Designing an antibody Fv against a Streptomyces Ig-like domain-containing protein

The target is an Ig-like domain-containing protein from Streptomyces, possibly just one domain of it: MHDPASPSSSSEPADGVSPQAPADVVEEVMAWYSRAILAERRAPHSDPERLEHLLARRQECVRDRARLEEADAEETARITASYAARLKELEATGP

The starting Fv has a heavy chain (HC) and a light chain (LC), each numbered sequentially: VH: EVQLVQSGAEVKKPGSSVKVSCKASGGTFSIYIISWVRQAPGQGLEWMGGIITNYDIANYAQKFQGRVTITADESTSTAYMELSSLRSEDTAVYYCARGDPSAVSPGDYYDSWGQGTLVTVSS VL: NFMLTQPHSVSESPGKTVTISCTRSSGSIDNDEVYWYQQRPGSAPTTVIYRDNKRPSGVPDRFSGSIDSSSNSASLTISGLKTEDEADYYCQSGDLSNDYGVFGGGTKLTVL

This is the structural model for those sequences.
Amino acid sequence: MHDPASPSSSSEPADGVSPQAPADVVEEVMAWYSRAILAERRAPHSDPERLEHLLARRQECVRDRARLEEADAEETARITASYAARLKELEATGP
Amino acid sequence: EVQLVQSGAEVKKPGSSVKVSCKASGGTFSIYIISWVRQAPGQGLEWMGGIITNYDIANYAQKFQGRVTITADESTSTAYMELSSLRSEDTAVYYCARGDPSAVSPGDYYDSWGQGTLVTVSS
Amino acid sequence: NFMLTQPHSVSESPGKTVTISCTRSSGSIDNDEVYWYQQRPGSAPTTVIYRDNKRPSGVPDRFSGSIDSSSNSASLTISGLKTEDEADYYCQSGDLSNDYGVFGGGTKLTVL
Repeated sequence: MHDPASPSSSSEPADGVSPQAPADVVEEVMAWYSRAILAERRAPHSDPERLEHLLARRQECVRDRARLEEADAEETARITASYAARLKELEATGP
Repeated sequence: EVQLVQSGAEVKKPGSSVKVSCKASGGTFSIYIISWVRQAPGQGLEWMGGIITNYDIANYAQKFQGRVTITADESTSTAYMELSSLRSEDTAVYYCARGDPSAVSPGDYYDSWGQGTLVTVSS
Repeated sequence: NFMLTQPHSVSESPGKTVTISCTRSSGSIDNDEVYWYQQRPGSAPTTVIYRDNKRPSGVPDRFSGSIDSSSNSASLTISGLKTEDEADYYCQSGDLSNDYGVFGGGTKLTVL
């Protein structure tokens, strides 16, 4: 059984928007890497080193998503905060 | 170049389990994605799940969640699919397929397919 | 999850062109890559198109793939149709957000 607990106890203010579930933020980062990988593959002259880097980052997301299924509350909070910060950085940069 | 060789056909009774193997040769196994796809007689291809072998992380189609287990053994370059609580509708040819080295997920492009393993579930 | 919908069957005469569609039910077709497989009776599938529109080595250039974002679909086009092209054809796409695969229902191509 994965952690079924509601994330409603988040430290963020509940001003009309609930915090995302921990797996959702990891999946958003995965989606960013997926878009970057597709963009790189579709480019006229793809960069193999960049592609390898993007693949490795995405595989880290897969591993961390799996870890959330077994993580306690403290580890879940750490992973979620790390991925939320990374998502913000990635969205500011673009693929 | 890469060959995927699957274990032989099996006849099983309802309620039992089957474990099909898929051995890769002619390439490196360490970063490959291996997926399992089945095809019932006269039907289309159905994705069951897949594994990223070097991380030992598996994902499953919702239909099979709880009944299927996909594993890999890097030392023997072999992936396994075990399907439990077999029913007659599980009669199918089971294929393994390898993702291209640049594949991003178990549902991505497959550059090689195994020969298939017929599993017949009958009383 | 999304579904990929293909026509159940298509037919065309030798030398002509056939197009097999693959329509995605939700989310953009552009979010994931589309692959096409050919399967002759009694055989394992083989890849004829990968990454939307690329051909593996050994696949003739009369096989082509395309994406139409406005109809949210992919297409496999076979020109100069030959009797040996008679087979079942499947589109497939991954769900890169959730790491699982989706196959279309398959299309039986008959060459009359």

All structures and changes in binding described here are computational predictions, not experimental observations.

1. What happens when HC N59D and HC S102A are made together? HC N59 grazes target R65, and HC S102 hydrogen-bonds to target R41 through both backbone and side chain. The mutant is predicted to impair binding. It cannot be placed reliably on the target, so its contacts are unknown, but losing the serine hydroxyl next to R41 may contribute.

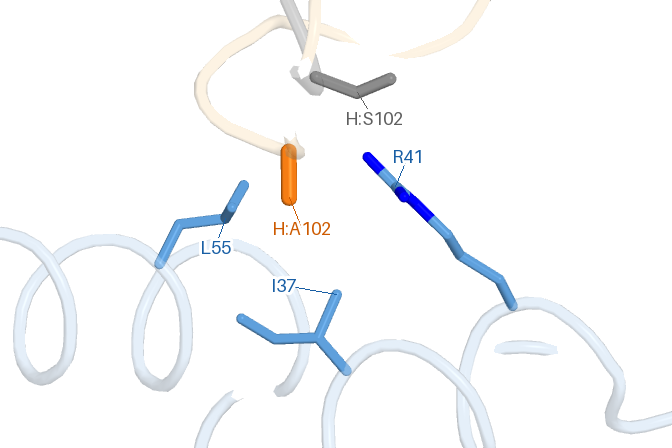
HC S102A, overlaid on the earlier pose, is shown with target I37, R41 and L55 (old side chain gray, new one orange, target residues blue). Here and below, any dashes link polar atoms that lie close in one sampled model; some don't hold up in repeat predictions, and the text doesn't count them.

2. What does shortening side chains with LC E33D and LC L96V do? LC E33 rests against target L38 and forms a salt bridge with R41. LC L96 touches target S34 and L38 and has a backbone hydrogen bond to R58. The pair is predicted to destabilize the complex. The pose is uncertain, but since both substitutions preserve chemical character, lost reach is a plausible cause.

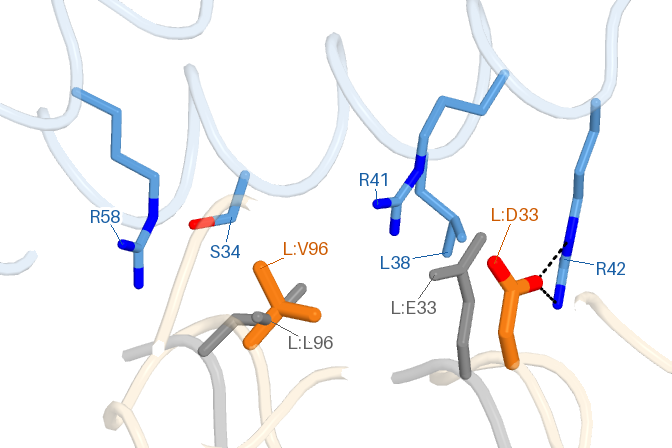
LC L96V and LC E33D are shown with target S34, L38, R41, R42 and R58.

3. How does the design respond to rings in place of acids, with LC D30F and LC D52H? LC D30 brushes target L38 and R42, while LC D52 forms a salt bridge with R42. These substitutions are predicted to impair binding, so the starting design stands. No dependable pose emerges, though removing negative charge beside an arginine could explain the result.

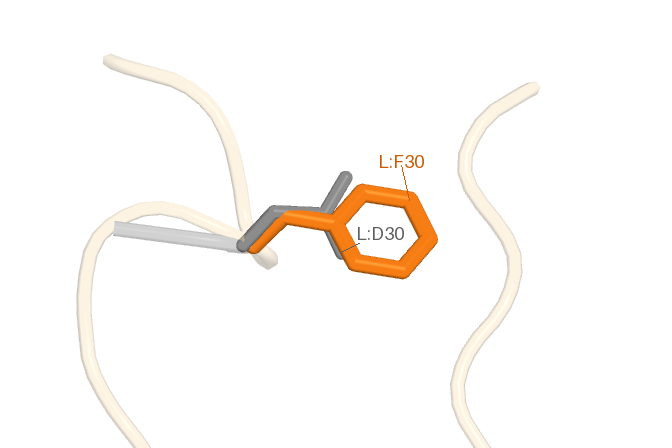
LC D30F is overlaid on the earlier pose, with no target residue near enough to draw.

4. What about HC Y55L with HC S102T? HC Y55 lies against target Q59, and HC S102 hydrogen-bonds to target R41. This mutant is predicted to stabilize the complex and becomes the best design so far. HC L55 now meets target V62 and R63, while HC T102 keeps only the backbone bond to R41. Leucine may suit the nonpolar surface of the valine and the arginine's stem, but neither substitution is tested alone.

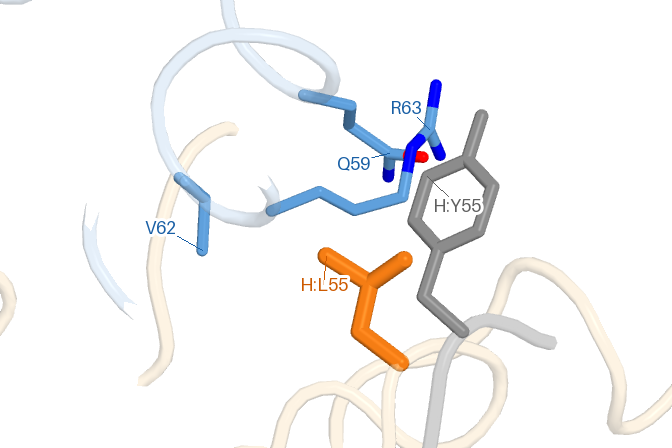
HC Y55L is shown with target Q59, V62 and R63.

5. What follows from adding HC T53I, HC V104A and LC S97V? HC T53 has no lasting target contact. HC V104 touches target I37 and R58, with a backbone hydrogen bond to the latter, and LC S97 skims target M30 and A31. The combination is predicted to improve binding and is carried forward. HC A104 keeps the backbone bond, LC V97 settles against A31, and HC I53 still makes no steady contact. An easier fit near R58 and nonpolar contact with A31 may both help.

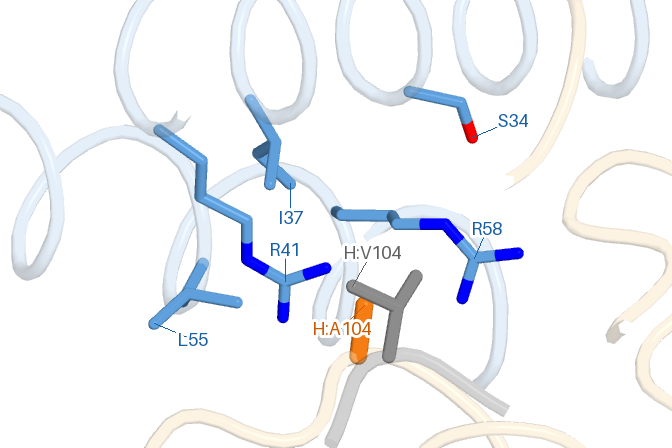
HC V104A is shown with target S34, I37, R41, L55 and R58.

6. Where do HC N54I, LC D30E and LC G101A take this design? HC N54 only just reaches target Q59, LC D30 now has a backbone hydrogen bond to target R42, and LC G101 has no regular target partner. The mutant is predicted to destabilize the complex. The contacts are essentially unchanged and do not explain why.

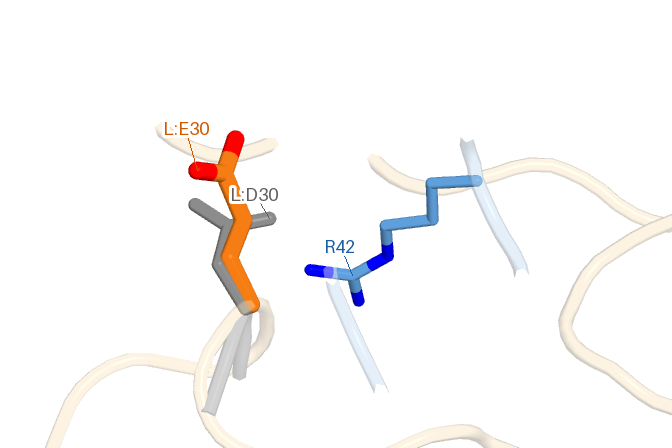
LC D30E is shown with target R42.

7. What if HC N54I is paired with LC L96F instead? HC N54 grazes target Q59, while LC L96 sits against target S34 and makes backbone hydrogen bonds to S34 and R58. This pairing is predicted to impair binding severely. HC I54 still grazes Q59, and LC F96 touches S34 and R41, keeping the bond to R58 but not to S34. HC I57 also loses contact with target A66, so the disturbance may extend along the loop carrying HC I54.

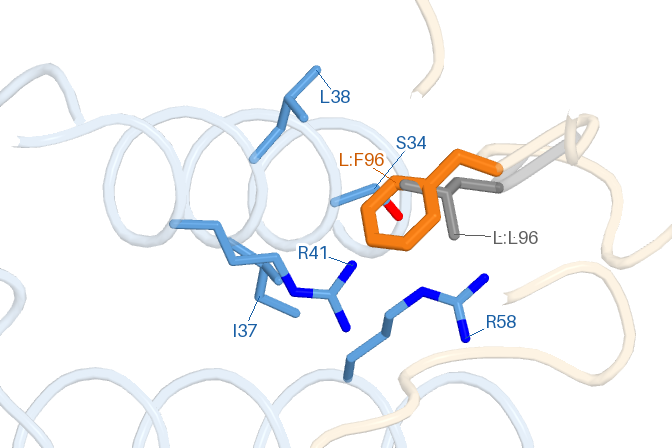
LC L96F is shown with target S34, I37, L38, R41 and R58.

8. And how does LC L96F fare alongside LC D30E? LC D30 has its backbone bond to target R42, and LC L96 engages target S34 and R58. The mutant is predicted to leave binding about the same and is not adopted. LC E30 keeps its bond, LC F96 touches S34 but bonds only to R58, and HC T102 gains contact with target L51. Small gains and losses may cancel.

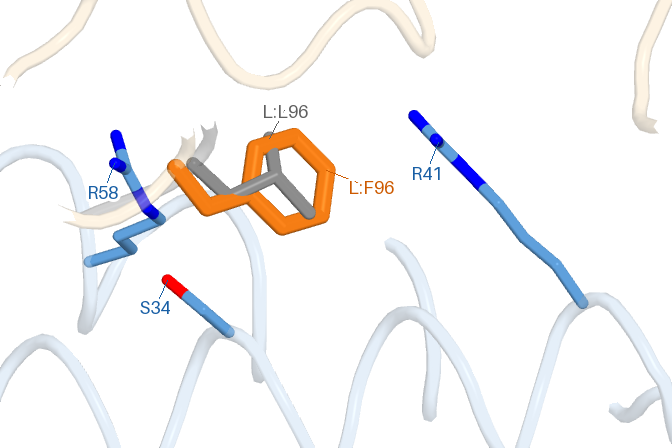
LC L96F is shown with target S34, R41 and R58.

9. What comes of the larger side chains in HC S105Q, HC D108W and LC V97Y? HC S105 brushes target R58, HC D108 forms a salt bridge with target R41, and LC V97 rests on target A31. Together they are predicted to destabilize the complex greatly. No trustworthy pose is found. Tryptophan cannot replace the charge pairing with R41, a likely cost, although crowding at any of these sites could also matter.

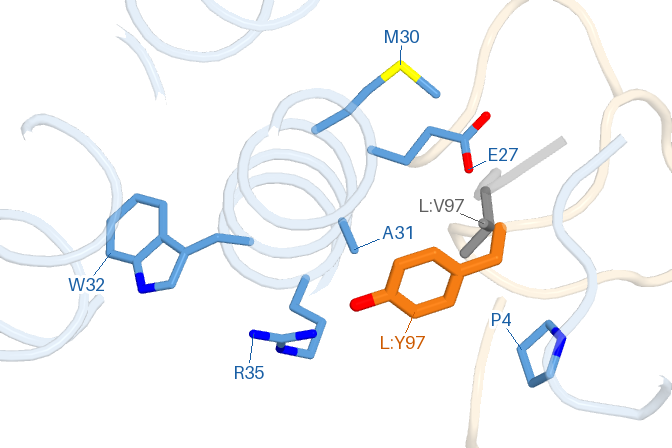
LC V97Y, overlaid on the earlier pose, is shown with target E27, M30, A31, W32 and R35.

10. What happens if HC T102S, HC A104V and LC V97S restore the starting residues at these sites? HC T102 and HC A104 make backbone bonds to target R41 and R58 respectively, and LC V97 touches target A31. The reversal is predicted to impair binding. Those bonds survive and HC V104 contacts target L55 and R58, but LC S97 only skims the surface and HC D108 loses its salt bridge to R41. The valine's added contact apparently does not repay these losses.

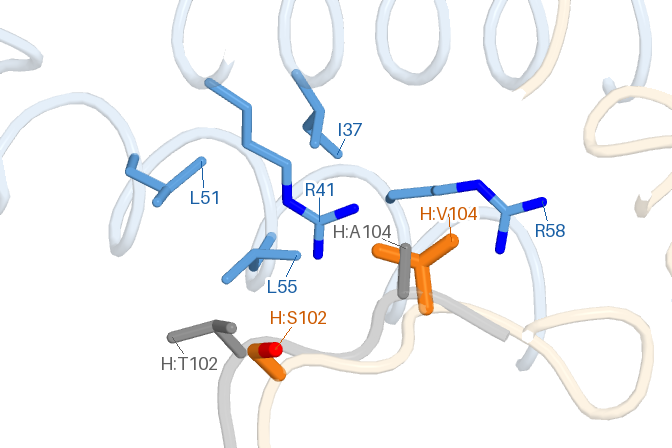
HC A104V and HC T102S are shown with target I37, R41, L51, L55 and R58.

11. How do the aromatic substitutions HC T102F and LC V97W compare with the best design so far? HC T102 has its backbone bond to target R41, and LC V97 lies against target A31. They are predicted to destabilize the complex. Yet both keep those interactions, with HC F102 also reaching target L51 and L55, and LC W97 reaching target S34 and R35. The contacts do not account for the loss: touching more of the target need not mean fitting it better.

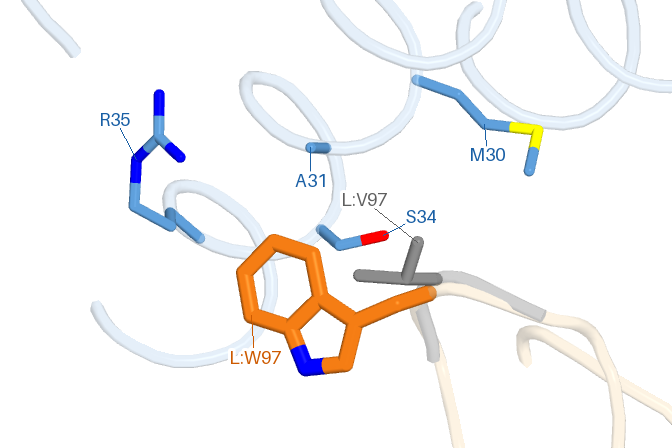
LC V97W is shown with target M30, A31, S34 and R35.

12. What should we expect from HC A104Q with LC Y35W? HC A104 makes a backbone bond to target R58, and LC Y35 lightly touches target R41. The mutant is predicted to impair binding sharply. HC Q104 adds hydrogen bonds to target S34 and R58 and presses against I37, and LC V97 gains a backbone bond to target R65. However, LC W35 has no lasting contact and LC L96 loses its bond to S34. Glutamine may be competing with the light chain for that serine.

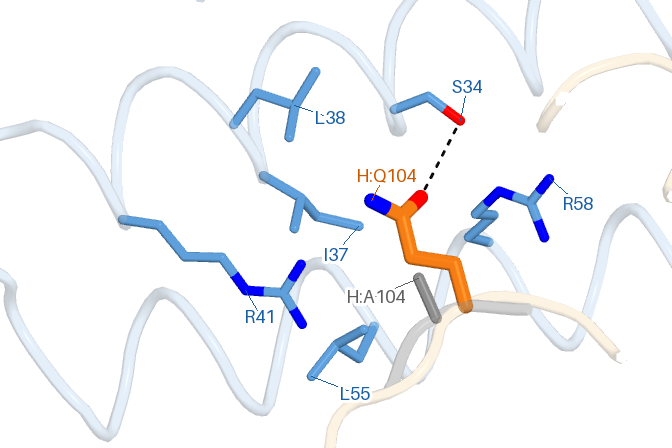
HC A104Q is shown with target S34, I37, L38, R41, L55 and R58.

13. What if HC A104Q comes with HC L55E? HC A104 has its backbone bond to target R58, and HC L55 here touches target Q59 and V62. This pair is predicted to destabilize the complex. HC E55 gains a salt bridge to target R63 but leaves V62. HC Q104 again bonds to target S34 and R58, and LC V97 to target R65, while LC L96 loses its bond to S34 and HC D108 its salt bridge to R41. The recurring loss at S34 suggests that glutamine makes its contacts at a neighbor's expense.

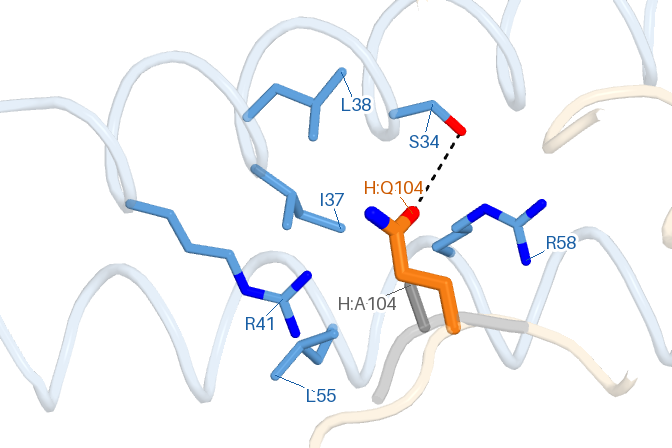
HC A104Q is shown among target S34, I37, L38, R41, L55 and R58.

14. How do HC N54I, LC D30E and LC L96F behave all together? HC N54 grazes target Q59, LC D30 bonds to target R42, and LC L96 engages target S34 and R58. The mutant is predicted to impair binding. HC I54 and LC E30 keep the old contacts, while LC F96 touches target S34 and L38 and bonds only to R58. HC N54I alone separates this from the neutral mutant 8, which implicates the isoleucine. Its contacts do not show why, but the loop may favor asparagine's shape or polarity.

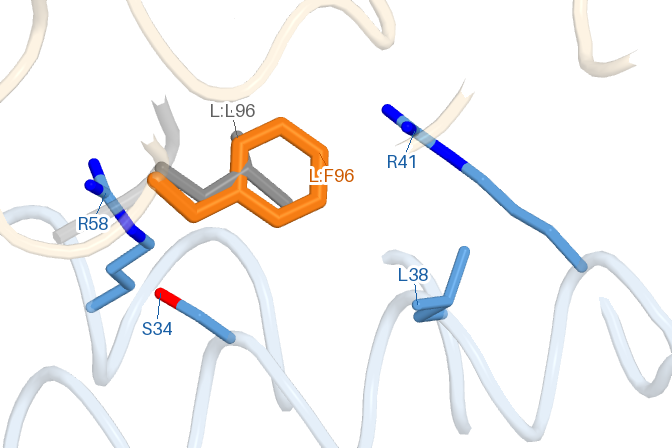
LC L96F is shown with target S34, L38, R41 and R58.

15. What results from combining LC D30E, LC L96W and LC Y100T? LC D30 bonds to target R42, LC L96 engages target S34 and R58, and LC Y100 has no steady target contact. These substitutions are predicted to stabilize the complex, giving a new best design so far. LC W96 spreads across target S34, I37, L38 and R41 and keeps the backbone bond to R58. Contacts at the other substituted sites are unchanged, while HC L55 reaches target R63 and LC V97 bonds to target R65. The broad indole ring plausibly suits this helical face, though its effect cannot be separated from those of its companions.

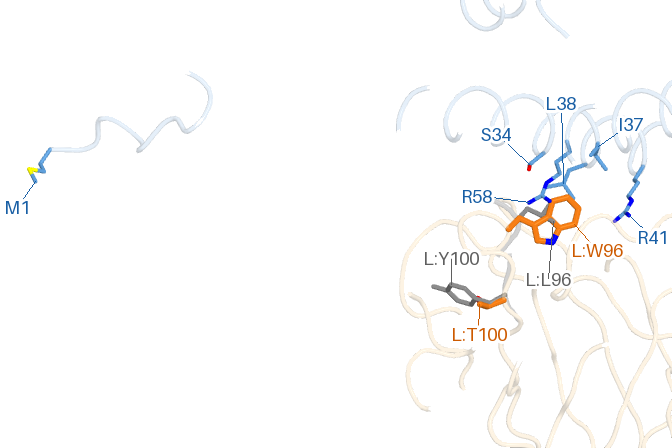
LC L96W and LC Y100T are shown with target S34, I37, L38, R41 and R58.

16. What is the effect of HC N54H, LC E30W and LC E33L? HC N54 now hydrogen-bonds to target Q59, LC E30 has a backbone bond to target R42, and LC E33 touches target L38 and pairs with R41. The mutant is predicted to destabilize the complex severely. The pose shifts, HC H54 merely brushes Q59, and HC L55 loses target R63. LC W30 keeps its bond and leans on R42, while LC L33 touches L38 and R41 without a salt bridge. Nonpolar contact is probably a poor exchange for charge beside these arginines.

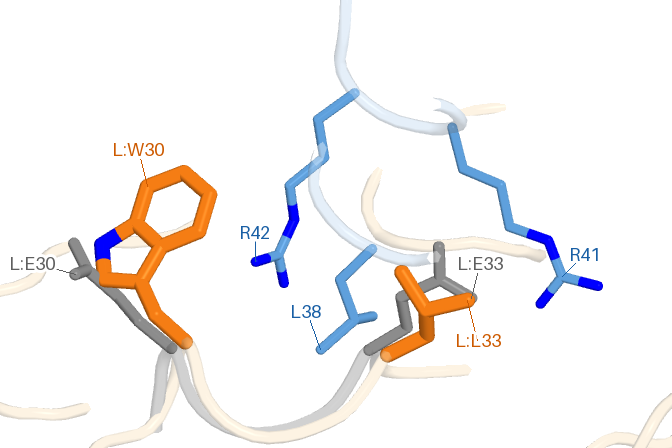
LC E33L and LC E30W are shown with target L38, R41 and R42.

17. What do HC I57E and LC R51K do? HC I57 lies against target V62 and A66, and LC R51 against target R41 despite their like charges. The pair is predicted to impair binding greatly. With no reliable pose, the reason is conjecture: glutamate brings charge to a nonpolar patch, while lysine keeps the repulsion and gives up arginine's flat packing surface.

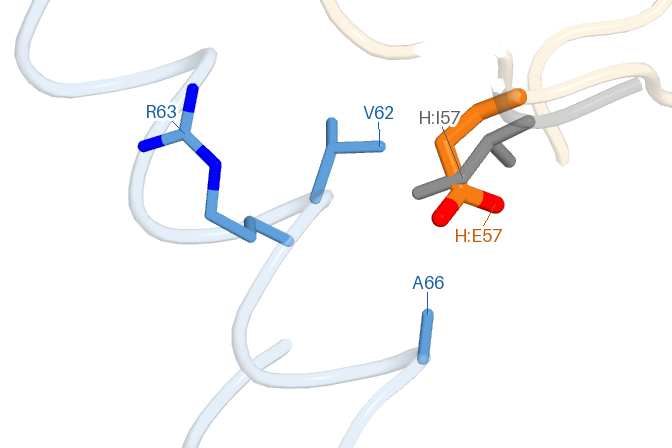
HC I57E is shown with target V62, R63 and A66.

The best design overall is mutant 15, carrying HC T53I, Y55L, S102T and V104A with LC D30E, L96W, S97V and Y100T. Its interface is confidently modelled, and together these substitutions are predicted to improve binding greatly over the start.

Its sequence is: VH: EVQLVQSGAEVKKPGSSVKVSCKASGGTFSIYIISWVRQAPGQGLEWMGGIIINLDIANYAQKFQGRVTITADESTSTAYMELSSLRSEDTAVYYCARGDPTAASPGDYYDSWGQGTLVTVSS VL: NFMLTQPHSVSESPGKTVTISCTRSSGSIENDEVYWYQQRPGSAPTTVIYRDNKRPSGVPDRFSGSIDSSSNSASLTISGLKTEDEADYYCQSGDWVNDTGVFGGGTKLTVL

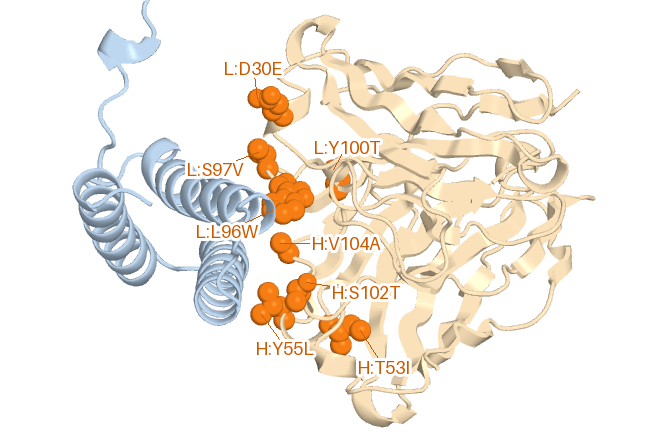
The whole final complex is shown with the target pale blue, the binder pale orange and side chains that differ from the start as orange spheres.

What, then, does this target want from a binder? Its site is helical and rich in arginine, and the predictions favor acids placed to meet it: HC D108 and LC E33 at target R41, LC D52 at target R42, and LC D99 at target R58 and R65. They also favor fitted nonpolar side chains, with LC W96 across target S34, I37, L38 and R41, and HC L55 and HC I57 around target V62. Where the backbone does the bonding, at HC T102, HC A104 and LC V97, modest side chains fare best, and asparagine is preferred at HC 54, facing target Q59.

The predictions disfavor removing or shortening the salt-bridging acids, putting charge against target V62, and adding bulk at those compact positions, even when it brings new contacts. Because every mutant combines substitutions, most of these preferences are inferences from groups of changes.